Side-chain changes in a minibinder against a GNAT family N-acetyltransferase

The target is a GNAT family N-acetyltransferase from Comamonadaceae.

Target sequence: MNAAPPYLIRPALPEDAAGIAQLLHDIGWFKAYETHSAAQNTEAVQALLDELQAGPERSLMLVAQDAQQHIHGYCAVHWLPVAVLQGWEAYVSELFVAEAARGAGLGQQLLDAATQAARERHCIRIWLVNNRERPSYVRGFYSQQGWSEQAEMARFVLPL

Starting binder sequence: SETVVMTAERQKAFYELVRRIRALRPFSEAEQRRRLAPLEAEGARHGIGEPVLSIGKLILGLS

In silico complex, binder last:
Amino acid sequence: MNAAPPYLIRPALPEDAAGIAQLLHDIGWFKAYETHSAAQNTEAVQALLDELQAGPERSLMLVAQDAQQHIHGYCAVHWLPVAVLQGWEAYVSELFVAEAARGAGLGQQLLDAATQAARERHCIRIWLVNNRERPSYVRGFYSQQGWSEQAEMARFVLPL
Amino acid sequence: SETVVMTAERQKAFYELVRRIRALRPFSEAEQRRRLAPLEAEGARHGIGEPVLSIGKLILGLS
């Protein structure tokens, strides 16, 4: 048994917008976060957090905060009714961890928390999409935790 | 490590307690600390006392 975790995992709030925006900026993958001001990024994130808080029956966003209340990661999960399954599934739309916090198992902790929340809501399954070109896919982050890749599935995107 | 299961009940209780914490913003720091304690205790009865305390300090600017 490890000691108590260094991070507190809880539902995200609009007050977390600056921390989440800073995390996404620091990851360095997202052009908007690099080109827009910190205030613009915070405002955009806060608008999304307001919507998430207003609809708890549809989704849960979890943040991981340290003792100084800095945000080191987050996971967004959505509850989807699926007629083919005659039930509900959980979709993890985002899972991001600060570079400095990687290697401490925080990504797994957030994913486990989302998975347990999905079980409590009686979801039949939980799924996500993992970019094959990202380090998490290359190192097998999900497969090492027992997730199965459905390689026959294709993701189609139509910009609107 | 042990992770609190964020049940639908706990999620809703957390949002309600946060709403009550925000209502403490007009009070002095001493009064905020006094009134935050029973909110943390209510959170603890739902299994979310630590998140409630942590976010209460963040929202109210307490150390």
């Amino acid at each position: 048994m490890n000691a108590a975790p260094p991070y507190l995992i809880r539902p995200a709030l609009p007050e977390d917008a600056a921390g989440i925006a800073q995390l996404l900026h620091d990851i360095g993958w997202f052009k908007a976060y690099e080109t827009h001001s910190a205030a613009q990024n915070t405002e955009a994130v806060q608008a999304l957090l307001d919507e998430l808080q207003a609809g708890p029956e549809r989704s849960l966003m979890l943040v991981a905060q340290d003792a100084q209340q800095h945000i080191h990661g987050y996971c967004a999960v959505h509850w989807l009714p699926v007629a083919v399954l005659q039930g509900w599934e959980a979709y993890v739309s985002e899972l991001f961890v600060a570079e400095a916090a990687r290697g401490a198992g925080l990504g797994q902790q957030l994913l486990d928390a989302a998975t347990q929340a999905a079980r409590e809501r009686h979801c039949i399954r939980i799924w996500l999409v993992n970019n094959r070109e990202r380090p998490s896919y290359v190192r097998g982050f999900y497969s090492q935790q027992g997730w199965s890749e459905q390689a026959e599935m294709a993701r189609f995107v139509l910009p609107l | 490590s042990e992770t609190v299961v964020m049940t639908a009940e706990r999620q809703k209780a957390f949002y309600e307690l946060v709403r009550r914490i925000r209502a403490l913003r007009p009070f002095s720091e001493a009064e905020q600390r006094r009134r935050l304690a029973p909110l943390e205790a209510e959170g603890a009865r739902h299994g979310i006392g630590e998140p409630v305390l942590s976010i209460g300090k963040l929202i109210l600017g307490l150390s």

All structures and binding outcomes here are computed predictions, not measurements.

1. In the starting binder, Thr7 sits in the loop just before helix 1 and rests against target Glu120. Would T7Y strengthen the modelled grip on the target? Prediction: No, it weakens the grip greatly. Tyr7 lies against target Gln116 instead and the binder shifts. Its Thr3 and Val4 gain contacts, but its Val5 leaves target Gln116 and Glu120, and its Met6 leaves target Leu60. The ring probably does not suit the original loop shape. The starting sequence remains the working design.

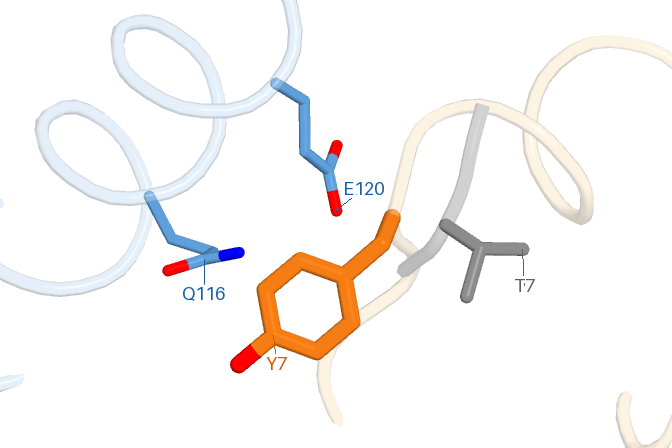
T7Y near target Gln116 and Glu120, with the old binder laid onto the new pose, the old side chain gray, the new one orange and target residues blue. Only one of the repeated predictions is pictured each time, with dashes for its possible hydrogen bonds; the text follows the consensus of the predictions, so the two can differ.

2. What does T7D, at the same spot against target Glu120, do to predicted affinity? Prediction: It reduces it, and Thr7 stays. Asp7 still touches Glu120 and makes a backbone hydrogen bond to target Arg121, but its negative charge now lies close to that of the glutamate. Repulsion may contribute to the loss.

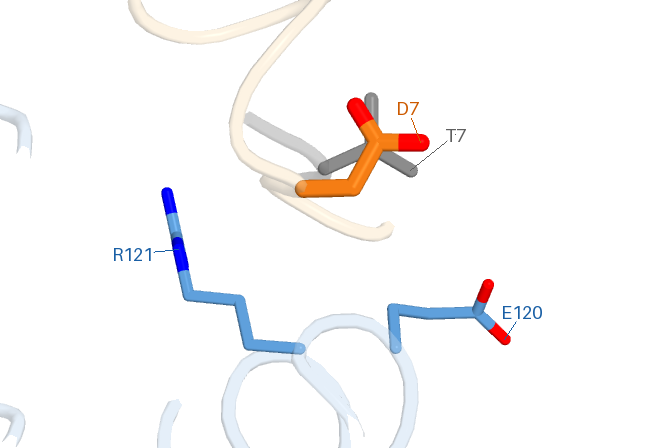
T7D with target Glu120 and Arg121.

3. T7Q puts a longer, neutral side chain where the threonine meets target Glu120. Does it improve complementarity at the interface? Prediction: No, computed binding worsens sharply, and the change is dropped. The binder cannot be placed reliably on the target, so there are no new contacts to interpret. Since glutamine is uncharged, repulsion is unlikely to be the only hazard here.

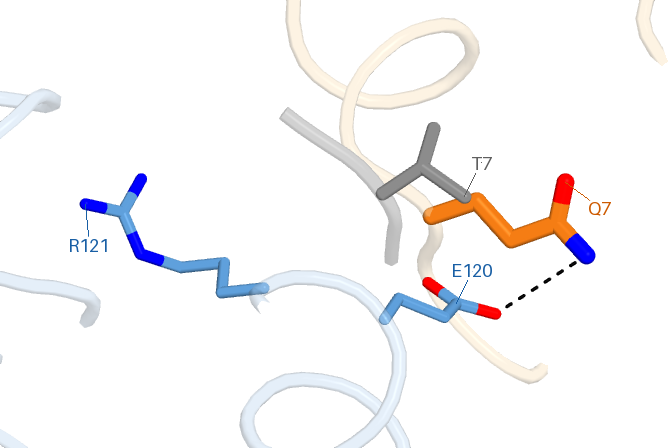
T7Q with target Glu120 and Arg121.

4. Binder Arg25, in helix 1, forms a salt bridge with target Glu15. Would R25K tighten the predicted hold? Prediction: No, binding stays roughly where it was. Lys25 keeps the positive charge but finds no lasting partner on the target. This bridge seems dispensable, perhaps because binder Arg22 also pairs with Glu15. The working design keeps Arg25.

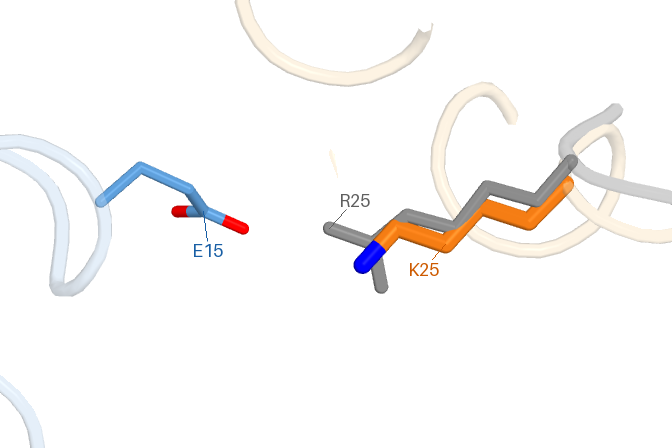
R25K with target Glu15.

5. T7K brings a positive charge to the binder position that touches target Glu120. What does it do to expected affinity? Prediction: It reduces it greatly, so Thr7 stays. Lys7 makes no stable target contact. Despite new contacts elsewhere, binder Val5 loses target Gln116 and Glu120, and binder Met6 loses its backbone hydrogen bond to target Arg121. One reading is that threonine caps the start of helix 1 and sets the path of the loop. Aspartate also caps helices well, which would fit its smaller loss compared with tyrosine, glutamine and lysine.

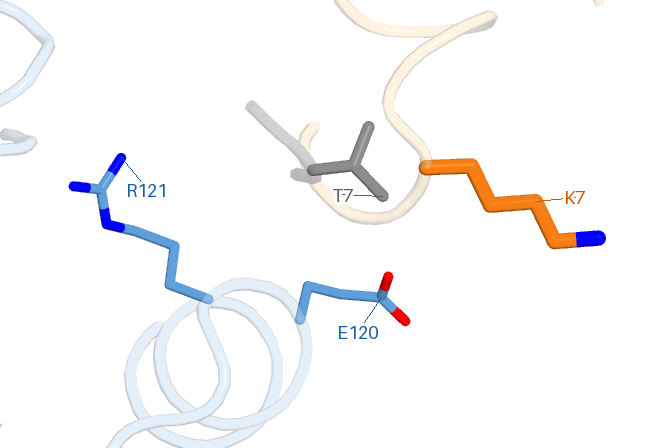
T7K with target Glu120 and Arg121.

6. Binder Glu40 lies in helix 2 and has no persistent contact with the target. Does E40V improve the modelled fit? Prediction: Yes, binding improves greatly, and E40V enters the working design. Val40 does not engage the target either, so contacts do not explain the gain. An effect on how the binder's own helices sit together is possible, but that is conjecture.

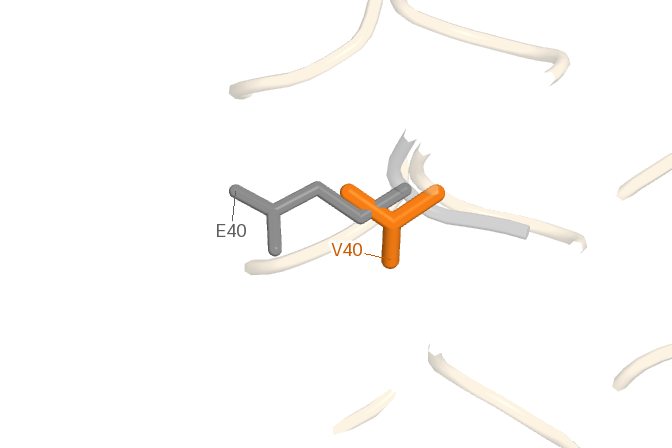
E40V, with no target residue close enough to be drawn.

7. Binder Pro51, in helix 3, lies against Leu8 and Arg10 on a target strand. Would P51Q strengthen the computed grip? Prediction: No, binding is about the same, and Pro51 is kept. Gln51 touches the same residues, while some contacts form elsewhere and binder Lys12 parts from target Pro56. This patch apparently does not depend on the proline ring.

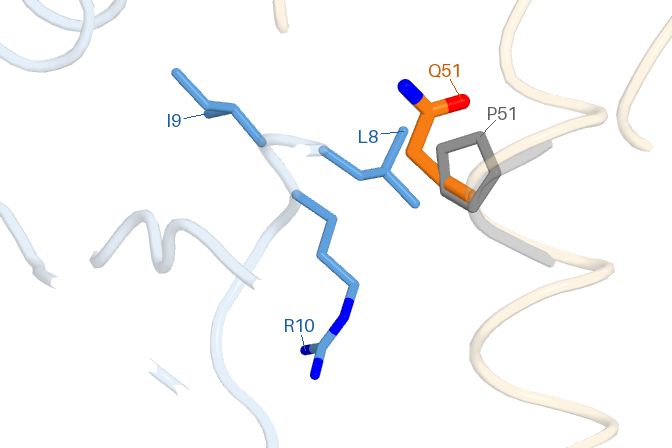
P51Q with target Leu8, Ile9 and Arg10.

8. Met6, in the binder's opening loop, touches target Pro11 and Leu60 and makes a backbone hydrogen bond to target Arg121. What does M6W do to predicted affinity? Prediction: It raises it, and M6W is carried forward. Trp6 keeps the bond to Arg121, lies against target Arg10, Pro11 and Leu62, and hydrogen bonds to the backbone of target Ile9. The indole offers both a broad nonpolar face and an NH donor. These probably outweigh the contacts lost between binder Thr3 and target Ile9 and between binder Pro51 and target Arg10.

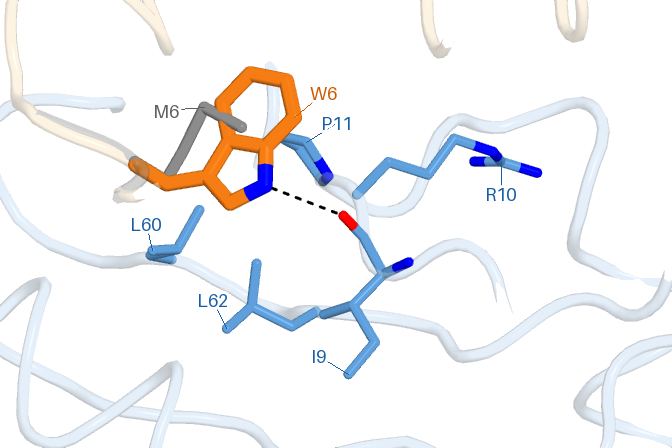
M6W with target Ile9, Arg10, Pro11, Leu60 and Leu62.

9. Binder Ala8, at the start of helix 1, only grazes target Arg121 in the working design. Does A8R improve complementarity there? Prediction: No, modelled binding is essentially unchanged, and Ala8 stays. Arg8 brings a positive charge near that of Arg121 and adds no favorable contact. Its flexibility may let it limit the repulsion.

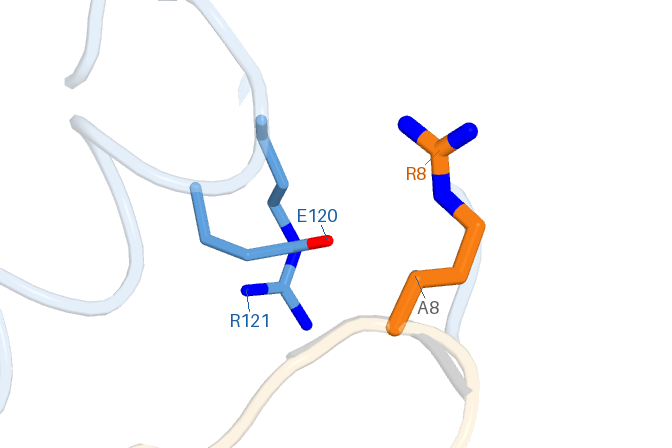
A8R with target Glu120 and Arg121.

10. From binder helix 1, Tyr15 reaches target Pro11, Leu13, Gln53 and Pro56. Would Y15A give a firmer predicted grip? Prediction: No, the grip is far weaker, and the change is set aside. Ala15 holds no regular contact with the target. Binder Trp6 also loses its bond to target Arg121, and binder Gln11 loses target Pro56 and the Ser59 backbone. The ring likely fills this largely nonpolar patch and steadies the contacts around it.

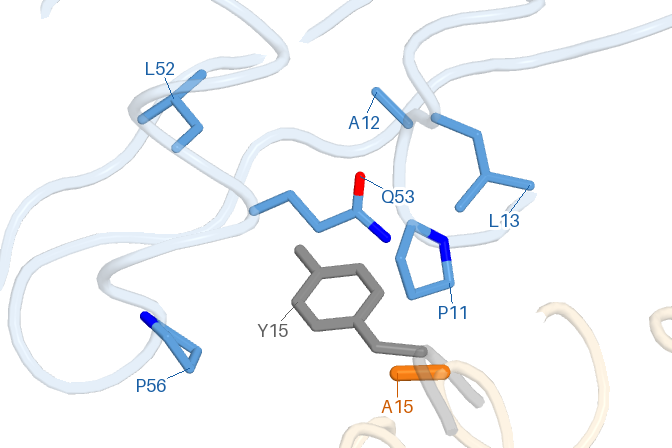
Y15A with target Pro11, Ala12, Leu13, Leu52, Gln53 and Pro56.

11. Binder Phe14, also in helix 1, covers target Pro11 and Leu13. What does F14Y do to computed affinity? Prediction: It leaves it about the same, so Phe14 remains. Tyr14 keeps those contacts, touches target Arg10, and hydrogen bonds to both Arg10 and the Pro11 backbone. The new bonds may only repay the cost of taking the hydroxyl out of water, and binder Lys12 also loses touch with target Pro56.

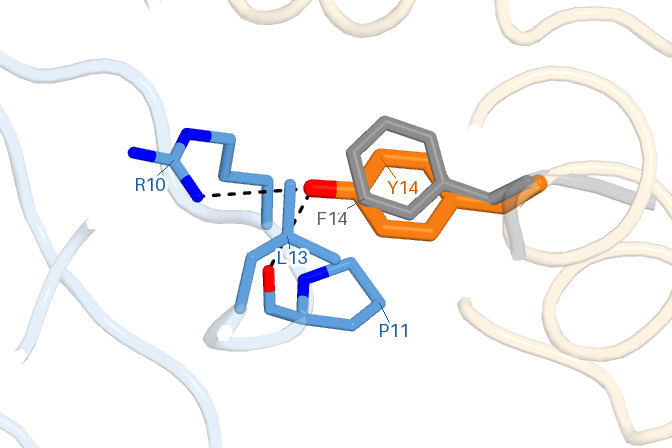
F14Y with target Arg10, Pro11 and Leu13.

12. One helical turn along, binder Val18 sits against target Leu13. Does V18A improve the modelled fit? Prediction: Yes, binding improves, and the working design becomes M6W+V18A+E40V. Ala18 still reaches Leu13, and binder Leu58 gains contact with target Glu15. The smaller side chain may let the binder settle more snugly, and alanine also favors a helix more than branched valine does.

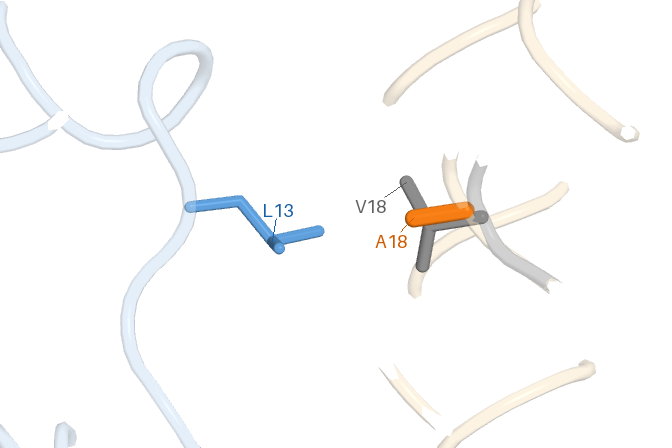
V18A with target Leu13.

13. Binder Phe14 now touches target Arg10 as well as Pro11 and Leu13. Would F14Q strengthen the expected hold? Prediction: No, binding stays roughly level, and Phe14 is retained. Gln14 gives up Arg10 and Leu13 but lies against Pro11 and hydrogen bonds to its backbone. That bond plausibly makes up for the lost ring contacts.

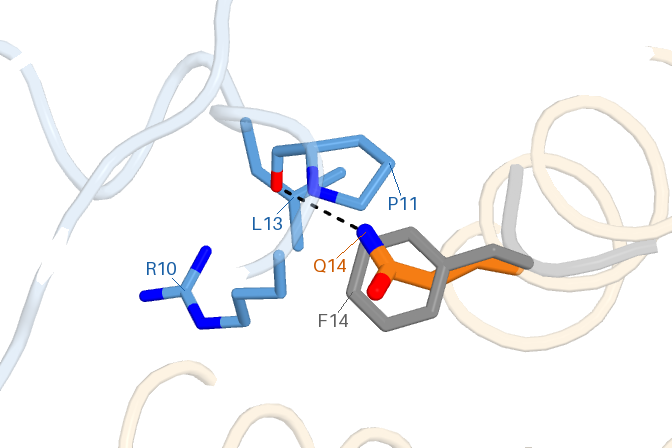
F14Q with target Arg10, Pro11 and Leu13.

14. Binder Arg22, in helix 1, forms a salt bridge with target Glu15 and a hydrogen bond with target Gln53. What does R22L do to predicted affinity? Prediction: It lowers it, and Arg22 stays. Leu22 touches Glu15 but can make neither polar interaction, and the bridge from binder Arg25 to Glu15 disappears too. This site seems to call for charge and hydrogen bond donors more than nonpolar bulk.

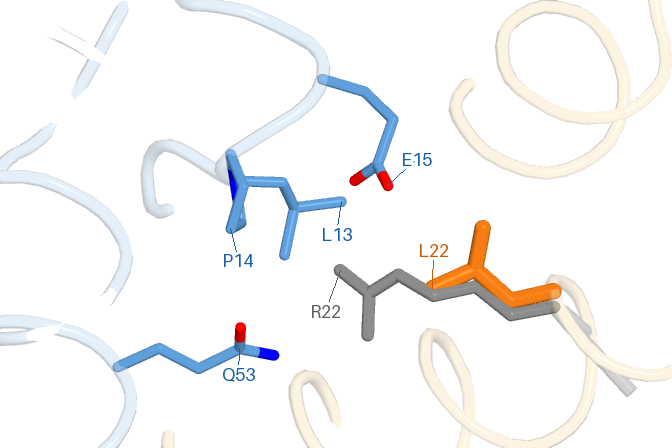
R22L with target Leu13, Pro14, Glu15 and Gln53.

15. In binder helix 3, Ser54 hydrogen bonds to target Gln65 and makes a backbone hydrogen bond with target Gln69. Does S54A improve complementarity? Prediction: No, computed binding hardly moves, and the change is not kept. Ala54 merely brushes target Leu8, Gln65 and Gln69. The lost bonds probably contribute little, as is common when water can replace a polar partner.

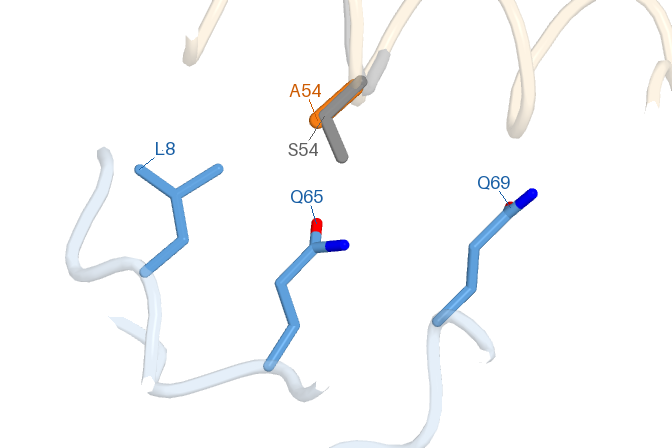
S54A with target Leu8, Gln65 and Gln69.

16. Y15R swaps the binder ring lying on target Pro11, Leu13, Gln53 and Pro56 for a long, charged side chain. Would it strengthen the modelled grip? Prediction: No, it weakens the grip severely, and Tyr15 stays. Arg15 retains only Pro56. As with alanine, binder Trp6 loses its bond to target Arg121, and binder Gln11 loses target Pro56 and Ser59. Length alone appears to be no substitute for a flat aromatic face.

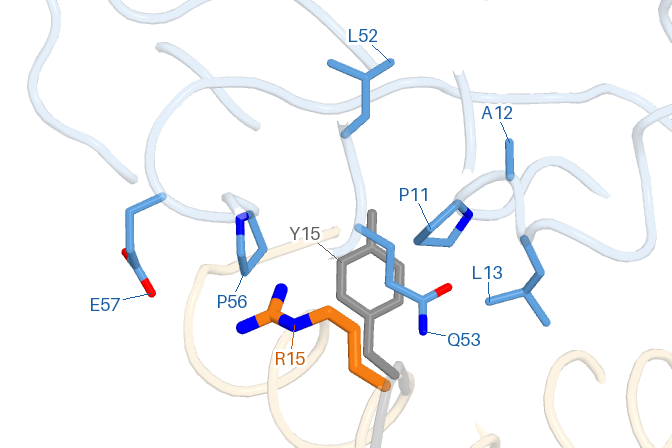
Y15R with target Pro11, Ala12, Leu13, Leu52, Gln53, Pro56 and Glu57.

17. R22I puts a branched, nonpolar residue in place of the binder arginine that pairs with target Glu15 and Gln53. What does it do to expected affinity? Prediction: It reduces it, and the working design keeps Arg22. Ile22 scarcely reaches Glu15, and binder Leu58 loses its contact with that residue. As with leucine, the missing salt bridge and hydrogen bond are the likely cause.

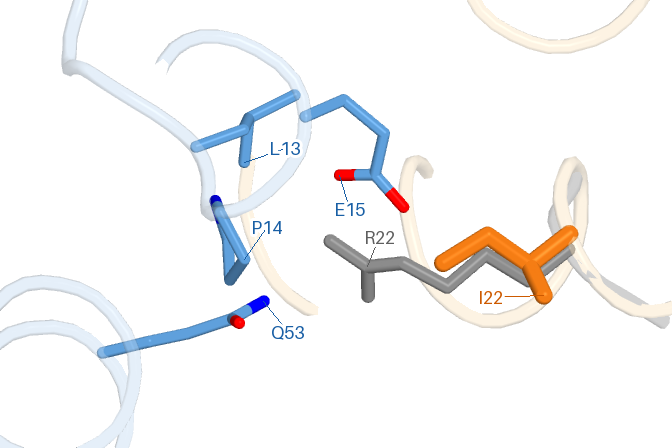
R22I with target Leu13, Pro14, Glu15 and Gln53.

18. F14D places a short, acidic side chain where the binder's ring meets target Arg10, Pro11 and Leu13. Does it improve the modelled fit? Prediction: No, binding becomes far worse, and Phe14 stays. Asp14 only skims Pro11 and forms no salt bridge with Arg10, although binder Thr7 gains a backbone hydrogen bond to target Arg121. Unlike tyrosine or glutamine, aspartate probably fails to cover Pro11 while bringing a charge to a mostly nonpolar surface.

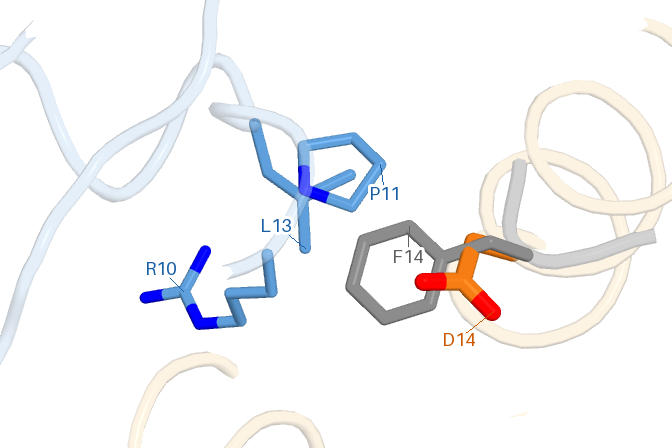
F14D with target Arg10, Pro11 and Leu13.

The best design overall is M6W+V18A+E40V. It is predicted to bind far better than the starting binder, and its interface is modelled with confidence.

Final sequence: SETVVWTAERQKAFYELARRIRALRPFSEAEQRRRLAPLVAEGARHGIGEPVLSIGKLILGLS

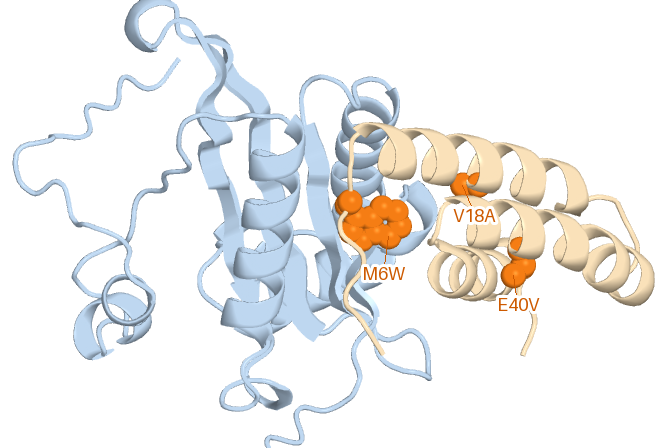
The whole final complex, with the target pale blue, the binder pale orange and the side chains that differ from the start as orange spheres.

The predictions favor a binder that covers target Pro11, Leu13 and their surroundings with large, uncharged side chains. Tryptophan is preferred to methionine at binder position 6, and position 15 needs its tyrosine, which neither alanine nor arginine replaces. Position 14 accepts phenylalanine, tyrosine or glutamine, but aspartate should be avoided. Position 18 is the exception on size, doing better with alanine than valine.

Around this patch, the predictions favor threonine at binder position 7, beside target Glu120, over tyrosine, aspartate, glutamine or lysine. They favor arginine at position 22, reaching target Glu15 and Gln53, over leucine or isoleucine. Binder positions 8, 25, 51 and 54 tolerate the changes tried, so not every hydrogen bond or salt bridge carries weight. Away from the interface, valine is strongly favored over glutamate at binder position 40, for reasons the contacts do not reveal.